Interviewer: The target is a DUF416 family protein from Psychromonas: MLLLPINEQLKNLQSWQQSVFCMALAQHSILHFHLFTEAIGSDHAQSIDTFNQLFWEKMTVKGAKINFAIQQDRFDEIIPDAREFDFYGVYPALDHCVILSCAFNSFLTESNDEAFNASQTSFATIASFMELQNGTEIDEQSLTELPLVQSELAFQKMLLKKLDHQRSPELIKSIRQFVLDLGVTNLGIALND

The starting design is a 63-residue minibinder: MAAALALLSNDDDDDDAAATRARLLPFFQPIDPDDPEDYEVIQRYLKRHASLPFRAEFYERFR

Predicted structure:
């Protein structure tokens, strides 16, 4: 568990705020799953894109009816088993799945920890990636000084600031667009096209 | 993959292309759990994710 100044705020979010926060982080990391599935020749990216669209529809369209229990069962079938693959990228892809699982749980359970768990997963993705490049473990103080960690913290602080407003479809759409406009993942990988 | 590979093949983007290539190379780095260095990579990953709510078997080798 990484000790961050936002941890208490994340645990105190309202249910809708939790869901939007989880989906913002999922949107931010979705390229990691796309890169993984493209590398292994899988079409599971289409399924992930469908789940992503269903979540944003549920949060922005009045009267949207989506059975998230059924969708979670379908999602569980496409989560990669890291033991079957022989390159590092399976781990950032799996981390994206953990964040999306937090989004599912935010709709399916009474948990108050889903945004916090998604936040911790996003930082763990960065930490593990930097330790791979560093060749050794990086202590917590040194982690907080890394540019990628600082950028992710600033991003999550901005999300929380945006969420401190009255719920509306327009607010939620603006939060999604804010994430899309970043054009990079939490690992600093660009979504070029 | 195609978009990321196209970025890696761009020859007129000095700093941005180099930074993206530097991040994509570790993403595609081979990992062999029988190699002691790669085993340590997996163990550090598992340590960073030990407290997360996702089922632990997705992060661990079955040994």
């Amino acid at each position: 568990m990484l000790l961050l100044p936002i941890n208490e705020q994340l645990k105190n979010l309202q249910s809708w705020q939790q869901s939007v926060f989880c989906m913002a982080l999922a949107q931010h990391s979705i390229l990691h799953f796309h890169l993984f599935t493209e590398a292994i020749g899988s079409d599971h990216a289409q399924s992930i894109d469908t789940f992503n669209q269903l979540f944003w529809e549920k949060m922005t369209v009045k009267g949207a009816k989506i059975n998230f229990a059924i969708q979670q069962d379908r999602f569980d079938e496409i989560i990669p088993d890291a033991r079957e693959f022989d390159f590092y990228g399976v781990y950032p892809a799996l981390d994206h799945c953990v964040i999306l699982s937090c989004a599912f749980n935010s709709f399916l359970t009474e948990s108050n920890d889903e945004a916090f768990n998604a936040s911790q997963t996003s930082f763990a993705t960065i930490a593990s990636f930097m330790e791979l490049q560093n060749g050794t473990e990086i202590d917590e103080q040194s982690l907080t000084e890394l540019p990628l960690v600082q950028s992710e913290l600033a991003f999550q602080k901005m999300l929380l600031k945006k969420l401190d407003h009255q719920r509306s479809p327009e607010l939620i759409k603006s939060i999604r667009q804010f994430v899309l406009d970043l054009g990079v993942t939490n690992l600093g990988i660009a979504l070029n096209d | 993959m195609a978009a990321a590979l196209a970025l890696l093949s761009n020859d007129d983007d000095d700093d941005d292309a180099a930074a993206t290539r530097a991040r994509l190379l570790p993403f595609f780095q081979p990992i062999d759990p029988d190699d002691p260095e790669d085993y340590e990579v997996i163990q550090r990953y598992l340590k960073r994710h030990a407290s997360l709510p996702f089922r632990a078997e997705f992060y661990e080798r079955f040994r």

Where does it sit?

Designer: On a mostly helical face. The binder's second helix lies against target Leu35, Phe87, Phe129 and Ile189, its third runs past Tyr91, Asp95 and Glu131, and its fourth reaches Ile79 and Val98. Every structure and outcome here is a computational prediction, with no assay behind it.

Interviewer: Take M1K, A3I and E60D. Binder Met1 touches target Glu38 and Ala39, while the other two have no steady partner. Is that a gain or a loss for binding?

Designer: Seemingly neither, by the prediction. Ile3 reaches target Leu35 and Glu38, but Lys1 only grazes Glu38, perhaps an even trade. The starting sequence remains our working design.

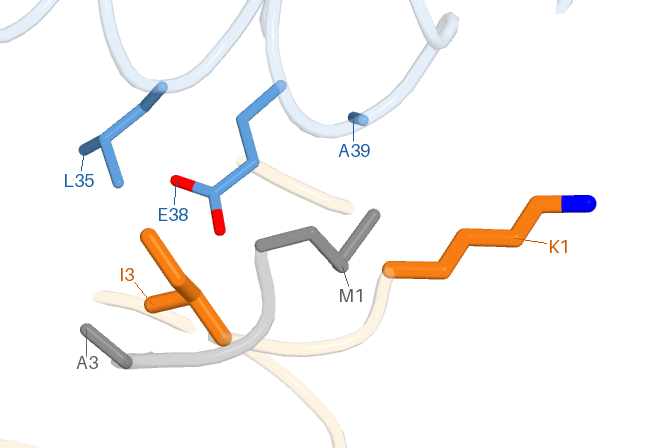
A3I and M1K by target Leu35, Glu38 and Ala39, with old side chains gray, new ones orange and target residues blue. Throughout, dashed lines are the polar contacts of just the one model drawn; some don't hold up in repeat predictions, and the text doesn't count them.

Interviewer: Binder Ala3 is free, Leu24 rests on target Ile189, and Arg48 forms a salt bridge with target Glu131. If I introduce A3F, L24I and R48Y, does binding go down?

Designer: Yes, it is predicted to drop. Phe3 meets target Glu38 and Ile24 keeps Ile189. Tyr48 packs widely and hydrogen-bonds to Glu131, but being neutral it cannot replace the charge pair, a possible cause.

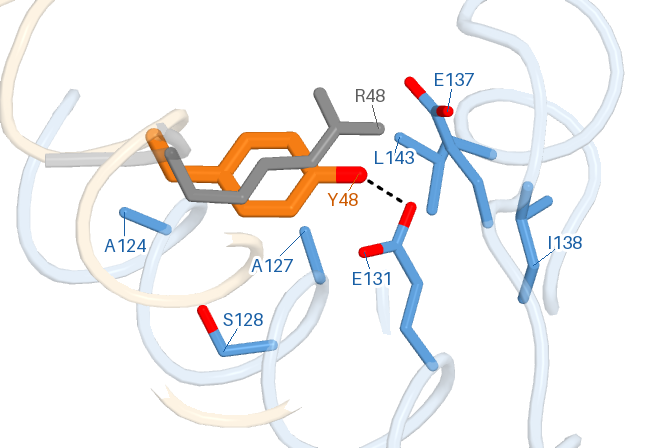
R48Y among target Ala124, Ala127, Glu131 and Leu143.

Interviewer: Consider P30E, L52Y and F62D. Binder Leu52 lies on target Gln120 and Thr121, and the others make only glancing contact. A weaker or stronger partner?

Designer: Weaker, it appears from the model, although Tyr52 hydrogen-bonds to target Gln120 and Asp62 pairs with target Arg83. Polar bonds may not repay the loss of hydrophobic side chains.

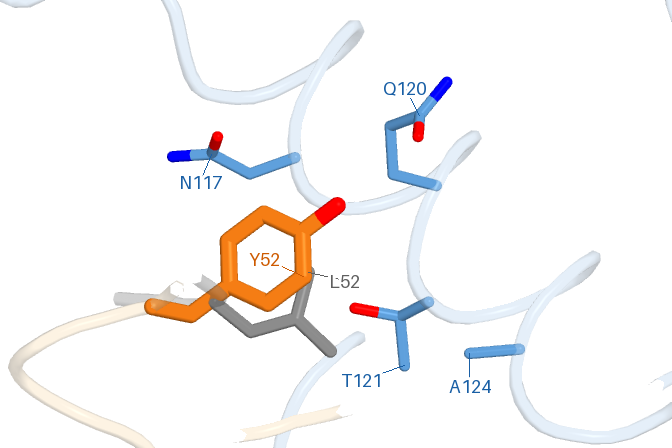
L52Y near target Gln120 and Thr121.

Interviewer: What about Y45H, S51E and F58I? Binder Tyr45 touches target Tyr91 and hydrogen-bonds to Asp95, Ser51 brushes target Met1, and Phe58 covers target Ile79 and Leu94. Gain or loss?

Designer: A predicted loss. His45 trades Asp95 for bonds to target Tyr88 and Ser128, Glu51 bonds to Met1's backbone, and Ile58 touches only target Val98. The smaller residues at 45 and 58 probably fit less well.

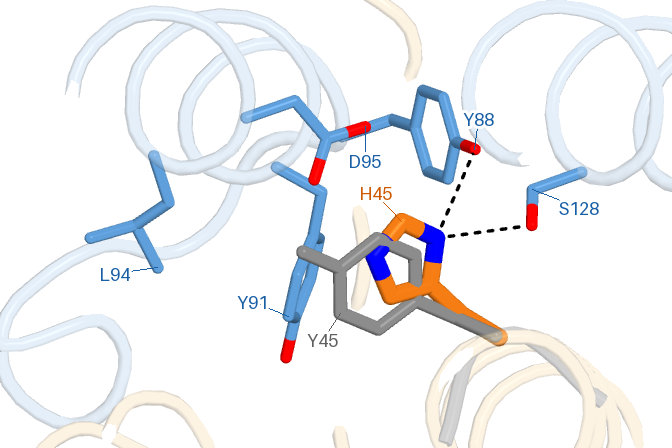
Y45H beside target Tyr88, Tyr91, Asp95 and Ser128.

Interviewer: Binder Ser51 grazes target Met1, and Phe54 sits on target Val98. Does binding fall with S51T and F54E?

Designer: No, it holds steady in the model. Thr51 bonds to the backbone of Met1, and Glu54 to target Asn117, which may offset placing an acid near target Asp113 and Glu114. The working design is unchanged.

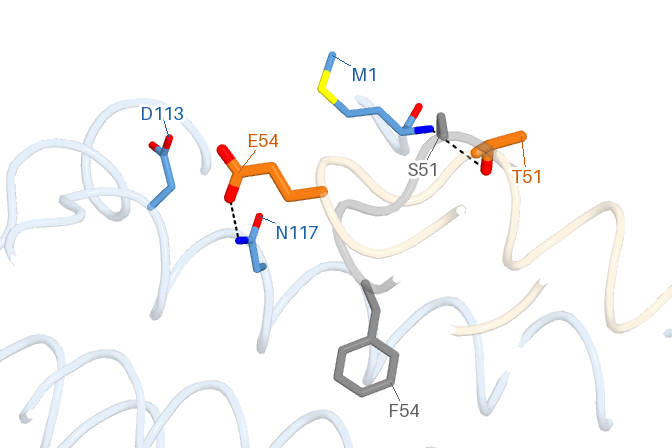
F54E and S51T with target Met1, Asp113 and Asn117.

Interviewer: Neither binder Tyr59 nor Arg63 has a steady target contact. Do Y59F and R63L make a weaker or stronger partner?

Designer: Stronger, the prediction suggests. Leu63 settles on target Tyr91 and Leu94, a hydrophobic surface that plausibly suits it better than arginine. Phe59 stays off the target, though it could help indirectly. Both mutations enter the working design.

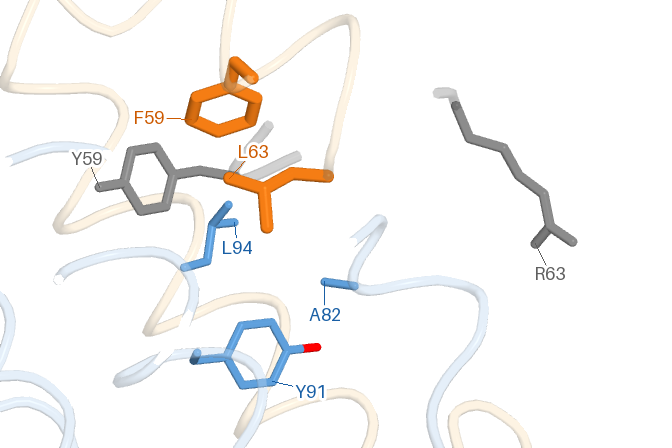
R63L and Y59F with target Ala82, Tyr91 and Leu94.

Interviewer: Binder Arg61 now pairs with target Asp76, and Phe62 lies against target Ile79, Asp81 and Leu94. Are R61D and F62Y a gain or a loss?

Designer: Seemingly a loss, as computed. Both new residues touch only target Arg83, and binder Leu63 slips off Tyr91. Reversing the charge that faces Asp76 may unsettle this end.

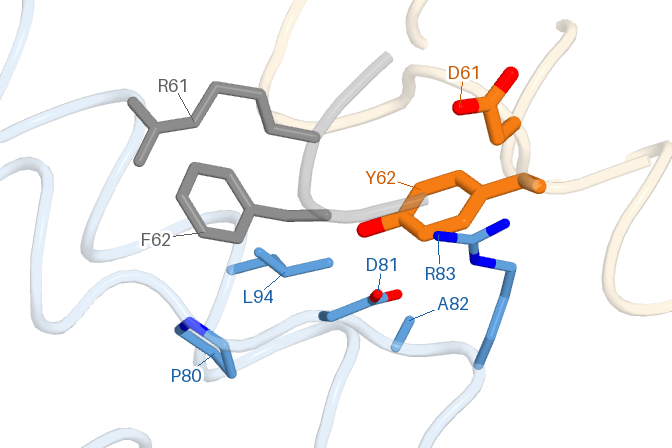
F62Y and R61D near target Asp81, Arg83 and Leu94.

Interviewer: Binder Arg23 bonds to the backbone of target Gly188, His49 bonds to target Ser128, and Phe62 sits as before. If I introduce R23N, H49K and F62Y, does binding go down?

Designer: No, it is expected to hold. Asn23 finds target Phe129 and Leu187, Lys49 pairs with target Asp95, and Tyr62 keeps the ring's packing. Binder Arg61 loses its salt bridge, so the changes may cancel. None is kept.

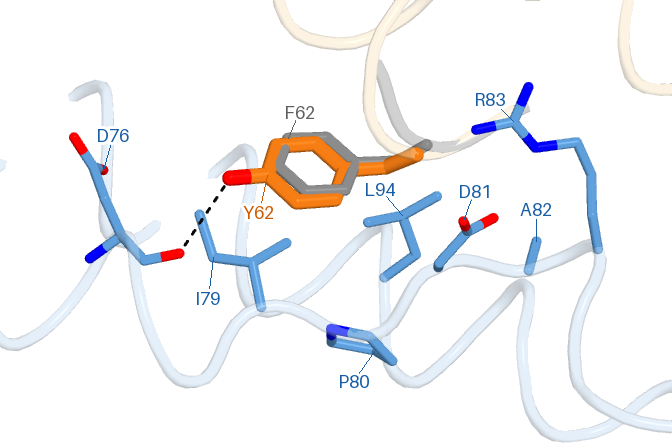
F62Y with target Asp76, Ile79, Asp81 and Leu94.

Interviewer: Next come A3I and L63R. Binder Ala3 has a backbone bond to target Glu38, and Leu63 rests on target Tyr91 and Leu94. Weaker or stronger?

Designer: Apparently weaker, in the model. Ile3 has no steady partner, and Arg63 leaves the hydrophobic patch, just brushing target Arg83. That supports a role for leucine, without isolating it.

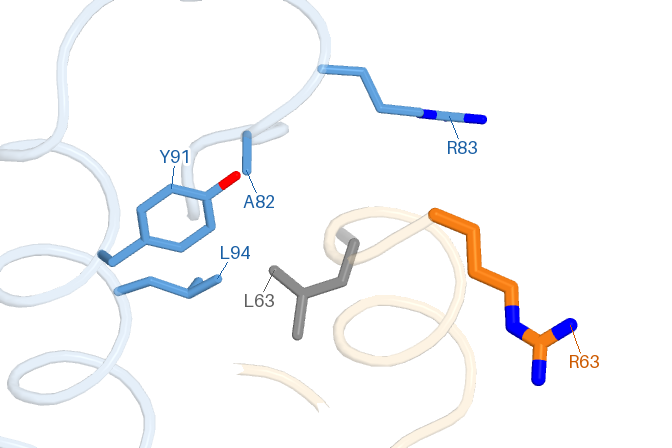
L63R near target Arg83, Tyr91 and Leu94.

Interviewer: Take A2D, F28L and Y45T. Binder Ala2 bonds to target Glu38, Phe28 covers target Leu35, Ala39 and Phe87, and Tyr45 holds target Tyr91 and Asp95. Gain or loss?

Designer: A large predicted loss. Asp2 disengages, Leu28 scarcely reaches its neighbors, and Thr45 keeps Tyr91 but swaps Asp95 for target Ser128. Removing two aromatic rings probably leaves the interface poorly filled.

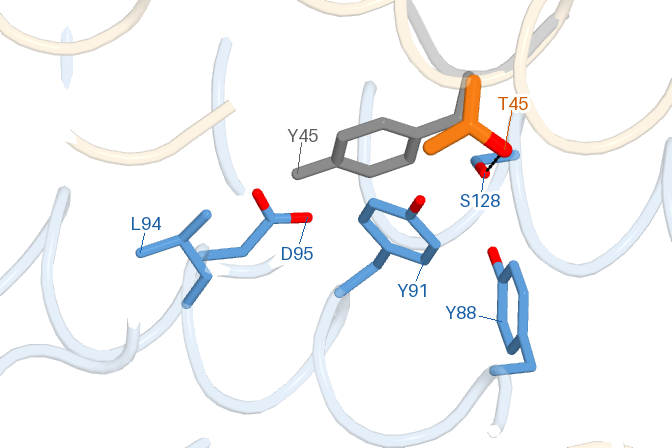
Y45T beside target Tyr91, Asp95 and Ser128.

Interviewer: Binder Gln29 touches target Leu132 and makes a backbone bond with Tyr88. Phe54 meets target Val98 and Asn117, and Phe62 still rests on target Ile79 and Leu94. Does binding drop with Q29P, F54M and F62Y?

Designer: No, the prediction stays about level. Pro29 keeps both contacts, Met54 keeps Val98, and Tyr62 adds a bond to target Asp76's backbone. The pose shifts, with binder Leu5 taking over target Phe129 and Gly188 from the second helix, perhaps compensating. The working design stands.

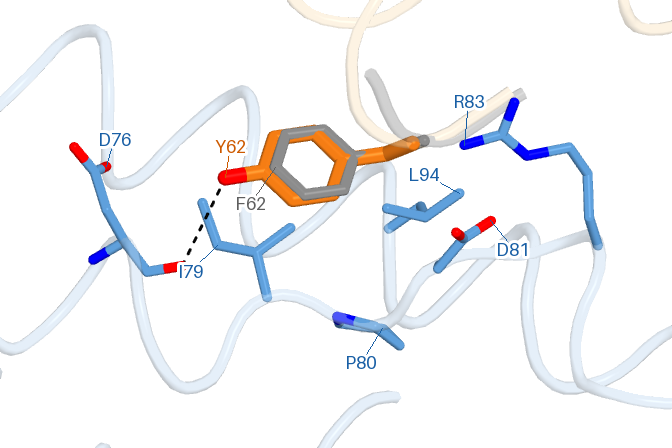
F62Y among target Asp76, Ile79 and Leu94.

Interviewer: What of Q29E, P30D and L63K? Binder Gln29 touches target Tyr88 and Leu132, Pro30 skims target Asp86 and Phe87, and Leu63 covers target Tyr91 and Leu94. Weaker or stronger?

Designer: Much weaker, the model indicates. Glu29 keeps its backbone bond but loses Leu132, and Lys63 has no steady contact. Lost hydrophobic packing is a likely cause, and Asp30 may also be repelled by Asp86.

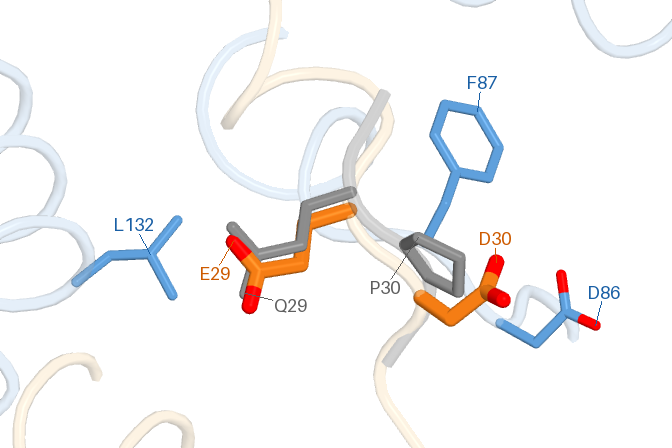
Q29E and P30D near target Asp86, Phe87 and Leu132.

Interviewer: Binder Ile31 lies on target Phe87 and Tyr88, and Phe54 on target Val98 and Asn117. Are I31T and F54S a gain or a loss?

Designer: Seemingly a loss, going by the prediction. Thr31 keeps its neighbors and adds a bond to Phe87's backbone, while Ser54 bonds to Asn117. Since an earlier variant tolerated polar Glu54, I suspect serine's small size or the less hydrophobic residue at 31.

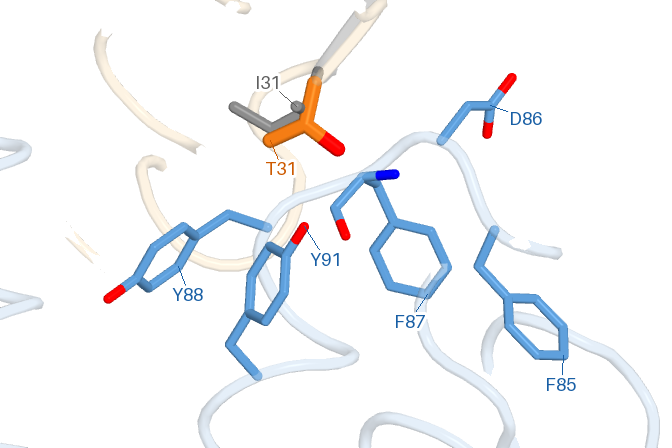
I31T against target Asp86, Phe87 and Tyr88.

Interviewer: Binder Arg23 bonds to target Gly188, Pro26 touches target Phe129 and Gln133, and Phe62 lies on target Ile79, Asp81 and Leu94. If I introduce R23A, P26L and F62Y, does binding go down?

Designer: No, it is predicted to go up. Ala23 nestles against target Phe129 and Ile189, Leu26 adds Leu132, and binder Thr20 now bonds to the backbone of target Gly188 and Ala190. Tyr62 keeps the old contacts and has appeared in variants with mixed outcomes, so a closer fit of the second helix is the likelier reason. All three join the working design.

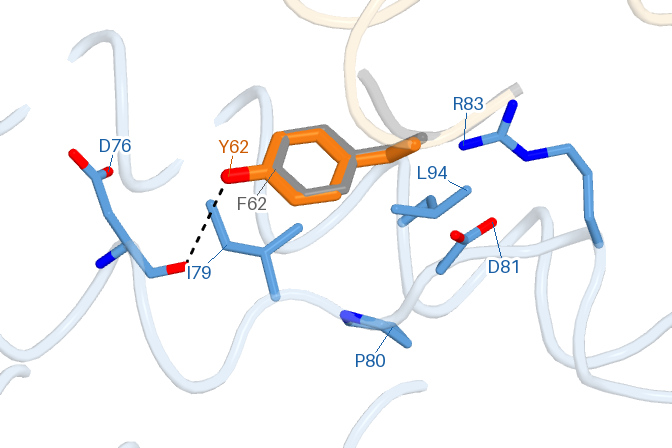
F62Y with target Ile79, Asp81 and Leu94.

Interviewer: Binder Ala2 is now free, and Ala23 touches target Phe129 and Ile189. Do A2P and A23N make a weaker or stronger partner?

Designer: Apparently neither, as modelled. Pro2 stays free, while Asn23 keeps the packing and adds bonds to the backbone of target Leu187 and Gly188. These may merely replace bonds to water. Neither mutation is kept.

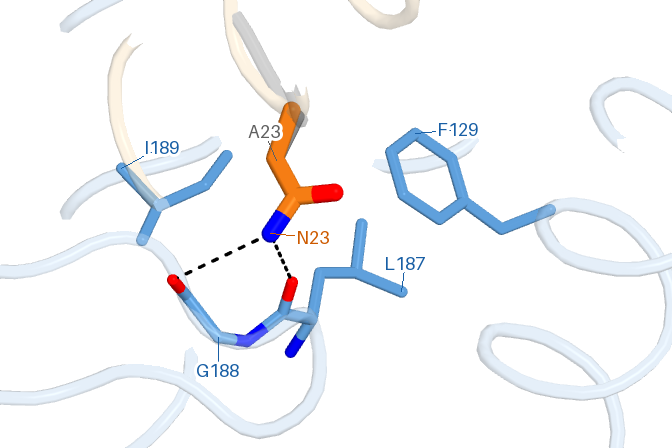
A23N beside target Phe129, Leu187, Gly188 and Ile189.

Interviewer: Binder Ala3 has no steady partner, and His49 bonds to target Asp95 and touches Ala124. Are A3I and H49K a gain or a loss?

Designer: A predicted wash, so neither is kept. Ile3 reaches target Leu35 and Glu38, and Lys49 pairs with Asp95. But binder Phe28 loses Leu35 and Arg55 loses Asp95, so the newcomers may just displace existing partners.

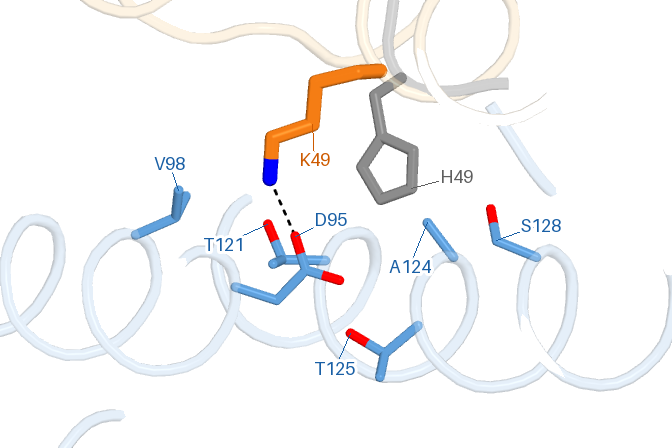
H49K near target Asp95, Ala124 and Ser128.

Interviewer: Which design comes out best overall?

Designer: The one carrying R23A, P26L, Y59F, F62Y and R63L, which is predicted to bind better than the start, with a confidently modelled interface: MAAALALLSNDDDDDDAAATRAALLLFFQPIDPDDPEDYEVIQRYLKRHASLPFRAEFFERYL

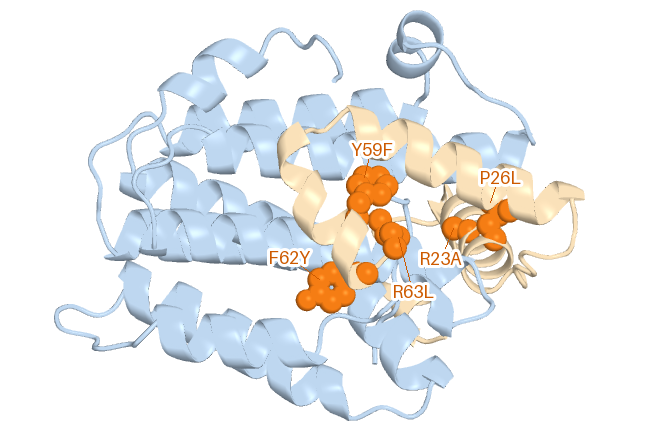
The final complex, with the target pale blue, the binder pale orange and side chains that differ from the start as orange spheres.

Interviewer: So what does this target want from a binder?

Designer: The predictions favor hydrophobic packing in several patches, though mutations always came in groups, so individual roles are inferred. Binder Phe27, never varied, and Phe28 fill the region around target Leu35 and Phe87, with Ile31 against Tyr88. A compact residue at binder position 23 and leucine at 26 suit the surface around target Phe129. Aromatic rings at 58 and 62 and leucine at 63 cover target Ile79, Tyr91 and Leu94.

They also favor suitable partners for the target's acids: binder Tyr45 for Asp95 and Arg48 for Glu131. Positions 3 and 49 seem more forgiving. They disfavor shrinking the rings at 28, 45 and 58, placing acids at 29, 30 or 61, and putting a positive side chain at 63. An extra hydrogen bond or salt bridge is no guarantee of better predicted binding.